Biochemist: A lone tryptophan sits on a strand of our target, a DUF1876 domain-containing protein from Nonomuraea turkmeniaca, at a site formed by strands and helices.

The target sequence is: MADKQWSIQIDIAETGDLATAYVTLTSPADVRLTGCGEAHRNPADPPAPRIGEELAVGRALIDLTGKLLGVATNDVRENVRSAH

The starting minibinder, 82 residues long, is: MKISIKVPKHLKDLIETLLENLKKEFPKGIKVKISVREADDGENVIFEIDVDDDDDDDEDKKLIKIFLFLNKEAIKILNKLS

How do they meet?

Structural biologist: The binder's first strand pairs with the target strand carrying that tryptophan, Trp6, while its second helix lies across the target's strand and helical residues. All structures and binding outcomes here are computed, not measured.

Biochemist: The starting design is the current lead. Its strand residue Ser4 makes backbone hydrogen bonds with target Trp6 and Ile8. Is valine in place of Ser4 expected to increase affinity?

Structural biologist: No change is expected. Valine keeps those bonds and adds contact with target Gln5. The pairing uses the backbone, so the side chain probably matters little.

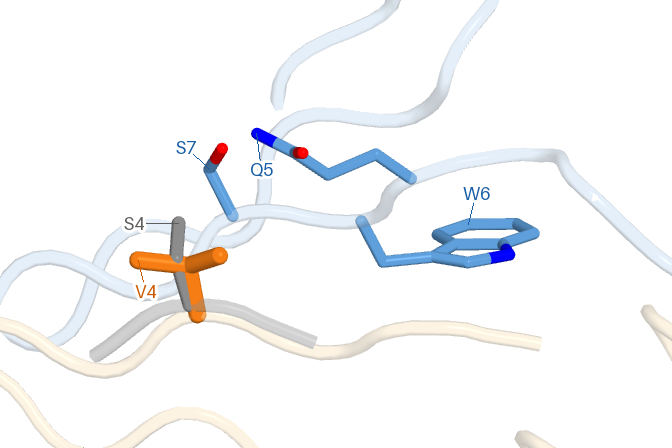
Valine in place of Ser4 near target Gln5, Trp6 and Ser7, with the old side chain gray, the new orange and the target blue. Each close-up shows one of several predicted models, with close polar atoms joined by dashes; the text counts only contacts that most of the models share.

Biochemist: Binder Ile75, in the second helix, rests against target Ile62. Does threonine there strengthen the predicted hold?

Structural biologist: No, it stays roughly where it was. The smaller, more polar threonine only grazes Ile62, suggesting this contact contributes little.

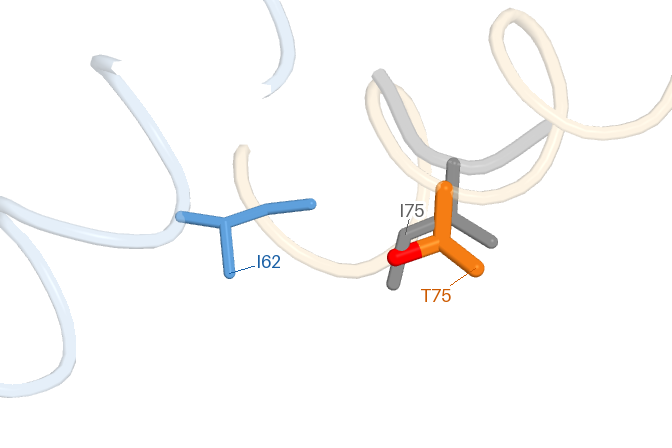
Threonine in place of Ile75, beside target Ile62.

Biochemist: Glu48, on the binder's third strand, has no lasting target contact. Tell me plainly whether aspartate there helps or harms predicted binding.

Structural biologist: Neither, really. Aspartate keeps the charge and also stays off the target. Elsewhere, binder Lys2 gains a salt bridge with target Asp3, and binder Leu78 loses target Gly58.

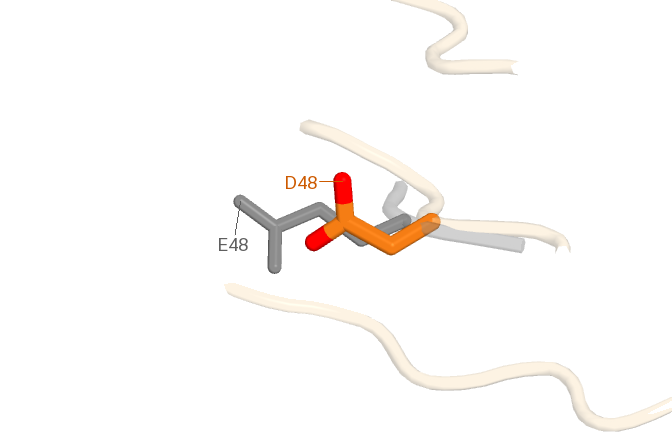
Aspartate in place of Glu48, with no target residue close enough to draw.

Biochemist: Glu59, in the binder's second helix, lies against target Lys4. What does aspartate there do to computed affinity?

Structural biologist: Nothing meaningful. The shorter acid touches target Trp6 instead, perhaps an even trade.

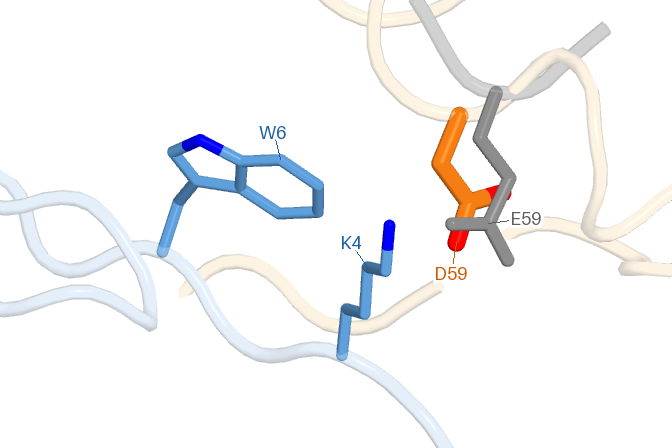
Aspartate in place of Glu59, near target Lys4 and Trp6.

Biochemist: On that helix, binder Leu68 just brushes target Thr65 and Leu69. Briefly: methionine in place of Leu68, and predicted binding?

Structural biologist: No effect. Methionine grazes only Thr65, and seems an adequate hydrophobic substitute at this edge of the interface.

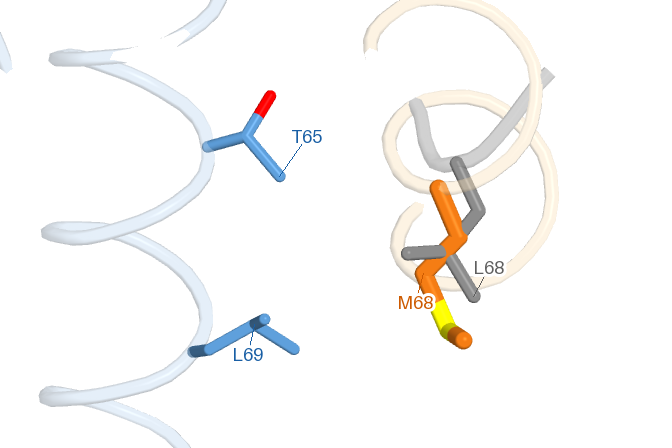
Methionine in place of binder Leu68, near target Thr65 and Leu69.

Biochemist: One turn along, binder Asn71 contacts target Ile62. Is tyrosine in place of Asn71 expected to raise affinity?

Structural biologist: No change is expected. The ring reaches target Ile62 and Thr65, and binder His10 gains a backbone hydrogen bond to target Arg50. Added contacts evidently need not improve a prediction.

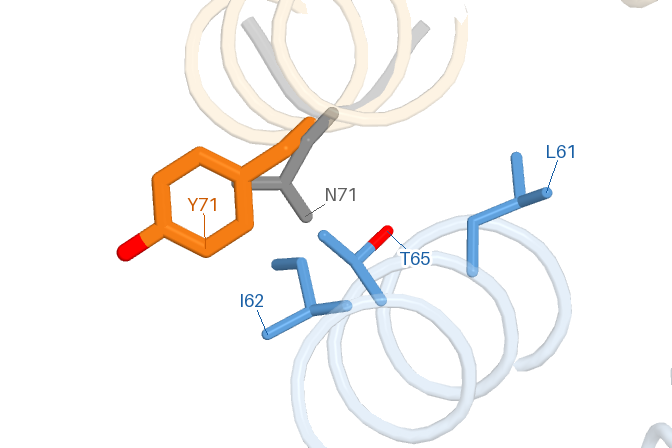
Tyrosine in place of Asn71, near target Leu61, Ile62 and Thr65.

Biochemist: Does tryptophan in place of that same Asn71 strengthen modelled binding?

Structural biologist: No, it gets weaker. Tryptophan still touches target Ile62, and binder Pro8 picks up target Ile10, so the contacts don't explain the drop. Perhaps the double ring fits awkwardly where tyrosine's single ring is tolerated.

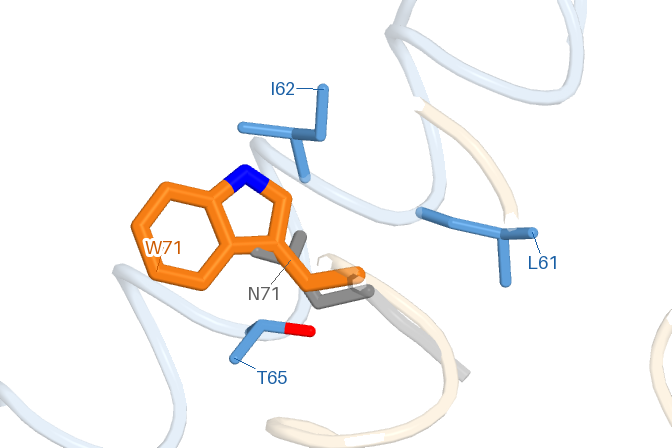
Tryptophan in place of Asn71, near target Leu61, Ile62 and Thr65.

Biochemist: Binder Leu63, also in the second helix, sits against target Trp6. Does alanine there help or harm the prediction?

Structural biologist: It harms it, despite a new salt bridge between binder Asp60 and target Lys4. Alanine still reaches Trp6, but a methyl group probably covers too little of the ring.

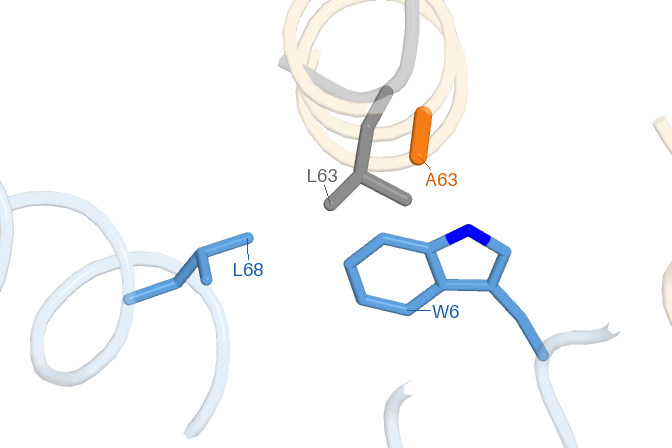
Alanine in place of Leu63, near target Trp6 and Leu68.

Biochemist: Back to binder Ser4, which pairs with target Trp6 and Ile8. What does threonine there do to predicted affinity?

Structural biologist: It holds steady. The pairing survives, and threonine adds a hydrogen bond to target Ser7. As with valine, the backbone seems to do the work.

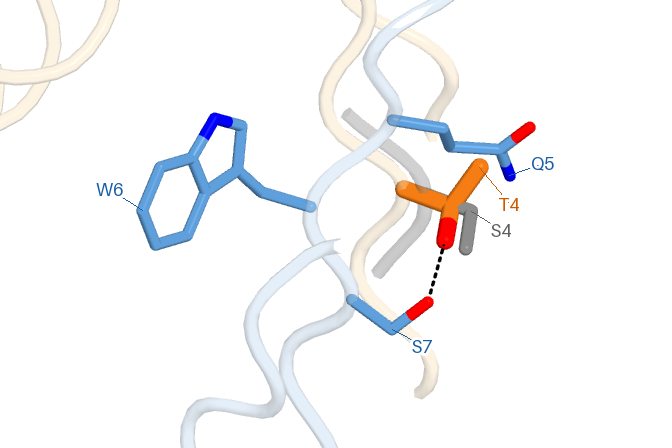
Threonine in place of Ser4, near target Gln5, Trp6 and Ser7.

Biochemist: Briefly: asparagine in place of binder Leu63, the residue against target Trp6, and modelled binding?

Structural biologist: It impairs it severely. This mutant has no reliable predicted pose, so I can't describe its contacts. Asparagine is near leucine's size but polar; together with alanine, it suggests this spot needs both bulk and hydrophobicity.

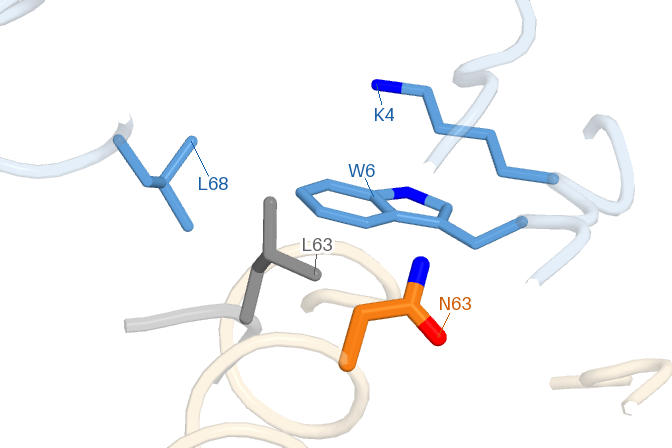
Asparagine in place of Leu63, near target Lys4, Trp6 and Leu68.

Biochemist: Is phenylalanine in place of binder Leu68, which skims target Thr65 and Leu69, expected to increase affinity?

Structural biologist: No change is expected. Like methionine, it only brushes Thr65, so the extra bulk apparently finds nothing to fill. The starting design remains the current lead.

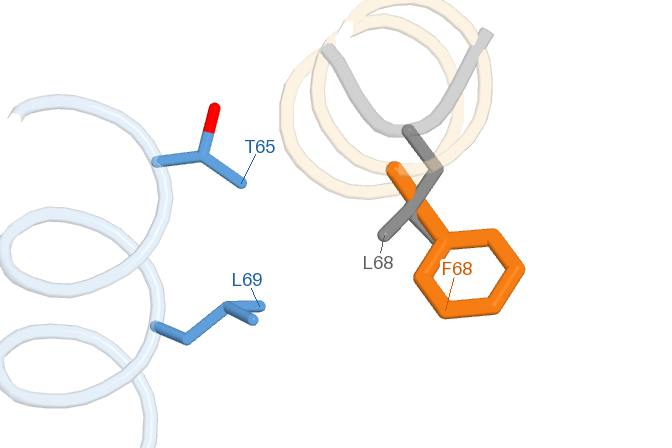
Phenylalanine in place of binder Leu68, near target Thr65 and Leu69.

Biochemist: Late in the second helix, binder Leu78 lies against target Leu55 and Gly58. Does valine there strengthen the predicted hold?

Structural biologist: Yes, and this mutant becomes the current lead. Valine keeps both contacts and adds target Arg59. Binder Ala74 gains target Leu61 and Ile62, and binder Ile64 gains target Leu69, though binder Asn71 leaves Ile62. Glycine has no side chain, so a shorter residue facing it may let the helices settle closer.

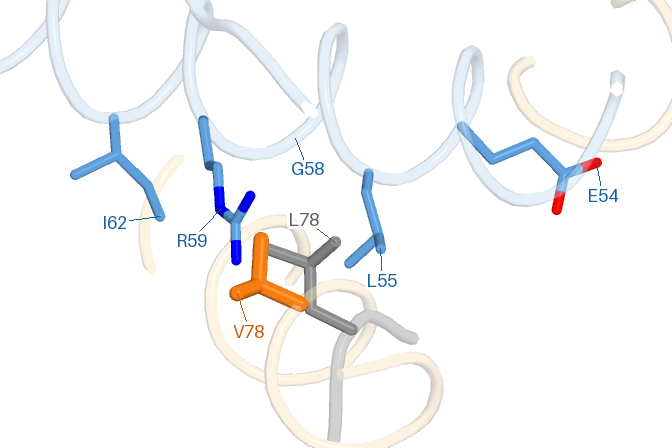
Valine in place of Leu78, near target Glu54, Leu55, Gly58, Arg59 and Ile62.

Biochemist: Mid-helix, binder Phe67 nestles among target Ile8, Leu25, Leu64 and Leu68. With Val78 retained, does methionine in place of Phe67 help or harm predicted binding?

Structural biologist: It helps, and the current lead now carries both replacements. Methionine keeps all those contacts but Leu25, while binder Leu63 loses target Leu68 and binder Leu81 loses target Glu54. Lost contacts don't explain a gain; possibly a flexible chain fits this hydrophobic pocket better than a rigid ring.

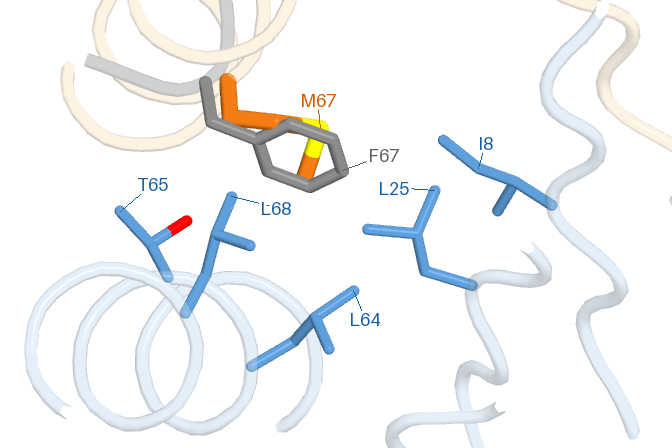
Methionine in place of Phe67, near target Ile8, Leu25, Leu64, Thr65 and Leu68.

Biochemist: In the current lead, Ile3 on the first strand touches target Ile8. What does phenylalanine there do to computed affinity?

Structural biologist: It lowers it, although contacts form elsewhere. The ring meets target Trp6 instead of Ile8. I suspect it suits the space beside the paired strands less well than compact, strand-favoring isoleucine.

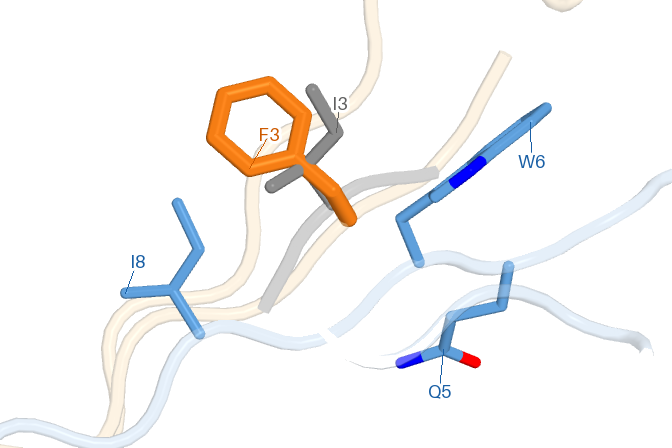
Phenylalanine in place of Ile3, near target Gln5, Trp6 and Ile8.

Biochemist: Binder Phe26 is in a loop, without persistent target contact. Briefly: methionine there, and predicted binding?

Structural biologist: No effect. Methionine stays off the target too, and the shifts elsewhere, including binder Met67 losing target Ile8, seem to balance out.

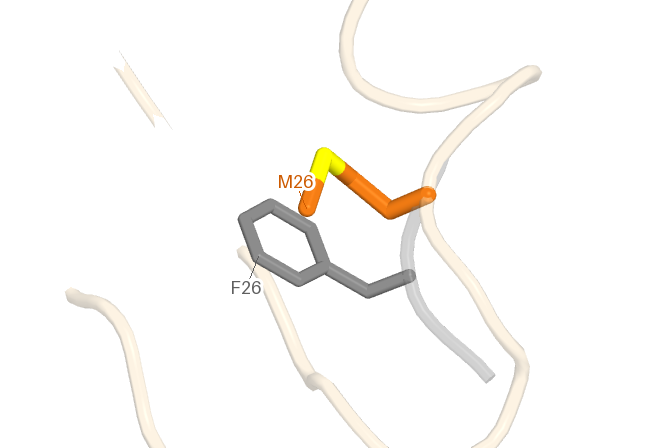
Methionine in place of Phe26, with no target residue close enough to draw.

Biochemist: Binder Leu68 still lightly touches target Thr65 and Leu69. Is serine in its place expected to increase affinity?

Structural biologist: No, a decrease is expected. Serine grazes only Leu69, and binder Glu59 loses target Trp6. Since methionine and phenylalanine are tolerated in the starting design, a sizable hydrophobic residue may support the binder's own helix or packing here.

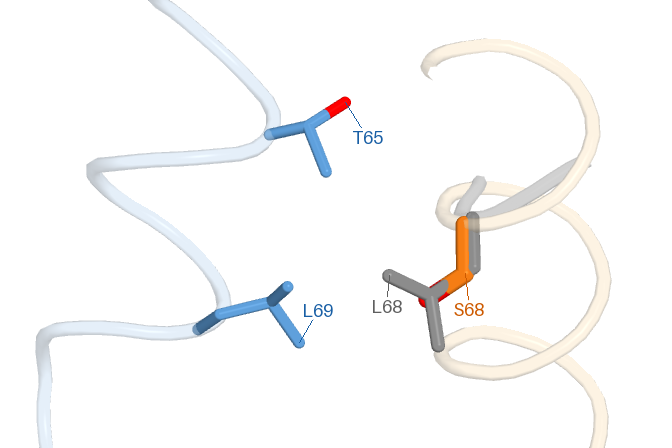
Serine in place of binder Leu68, near target Thr65 and Leu69.

Biochemist: Binder Lys6 pairs through its backbone with target Ile8 and Ile10. Does valine there strengthen modelled binding?

Structural biologist: No, it stays about the same. Valine preserves the pairing and adds contact with target Gln9, so the lysine's charge appears dispensable.

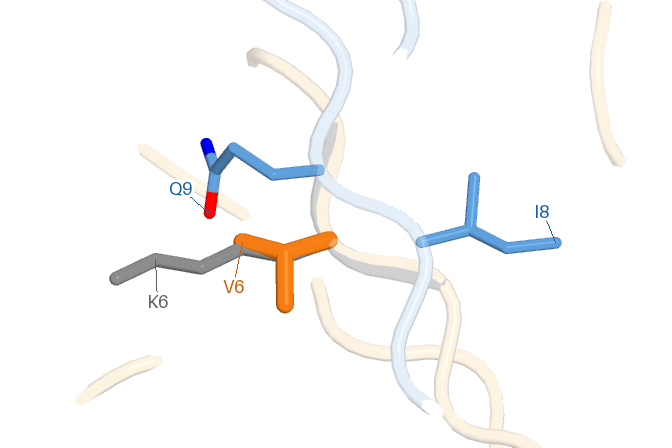
Valine in place of Lys6, near target Ile8 and Gln9.

Biochemist: On the same strand, binder Lys2 makes backbone hydrogen bonds with target Lys4 and Trp6 and leans on Gln5. Does arginine there help or harm the prediction?

Structural biologist: Neither, really. Arginine keeps all those contacts, as seems natural for another long, positive side chain.

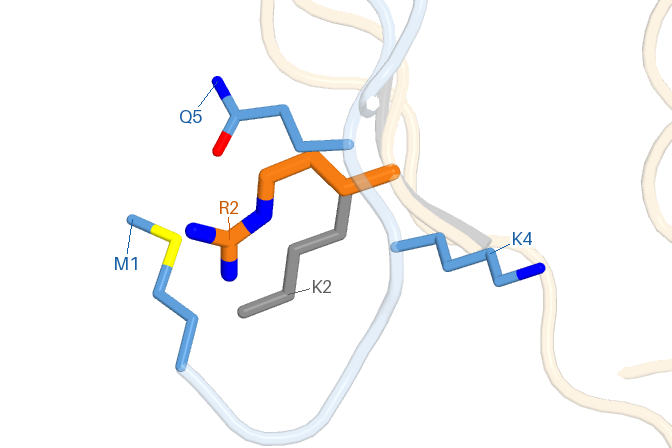
Arginine in place of Lys2, near target Met1, Lys4 and Gln5.

Biochemist: Which design comes out best overall?

Structural biologist: The one with valine in place of Leu78 and methionine in place of Phe67. It is predicted to bind far better than the starting design, with a confidently modelled interface.

Its sequence is: MKISIKVPKHLKDLIETLLENLKKEFPKGIKVKISVREADDGENVIFEIDVDDDDDDDEDKKLIKIMLFLNKEAIKIVNKLS

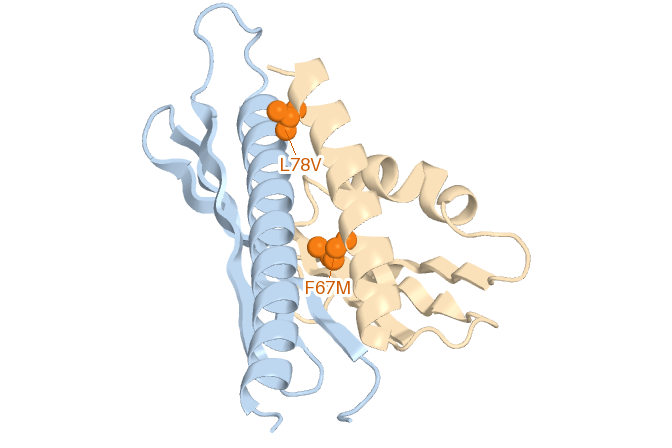
The final complex, with the target pale blue, the binder pale orange and the side chains that differ from the start as orange spheres.

Biochemist: So what does this target want from a binder?

Structural biologist: The predictions favor a paired strand alongside a closely fitted hydrophobic helix. Binder positions 2, 4 and 6 supply backbone hydrogen bonds to target Lys4, Trp6, Ile8 and Ile10, and tolerate the side chains tried. Between them, position 3 prefers isoleucine to phenylalanine against target Ile8.

On the binder's helix, they favor leucine at 63 against target Trp6, flexible methionine at 67 among target Ile8, Leu64 and Leu68, and compact valine at 78 opposite target Gly58. Position 68 does best with a sizable hydrophobic residue, despite its slight contact. They argue against small or polar residues at 63, serine at 68 and tryptophan at 71, and they favor a good fit over simply adding bulk or contacts.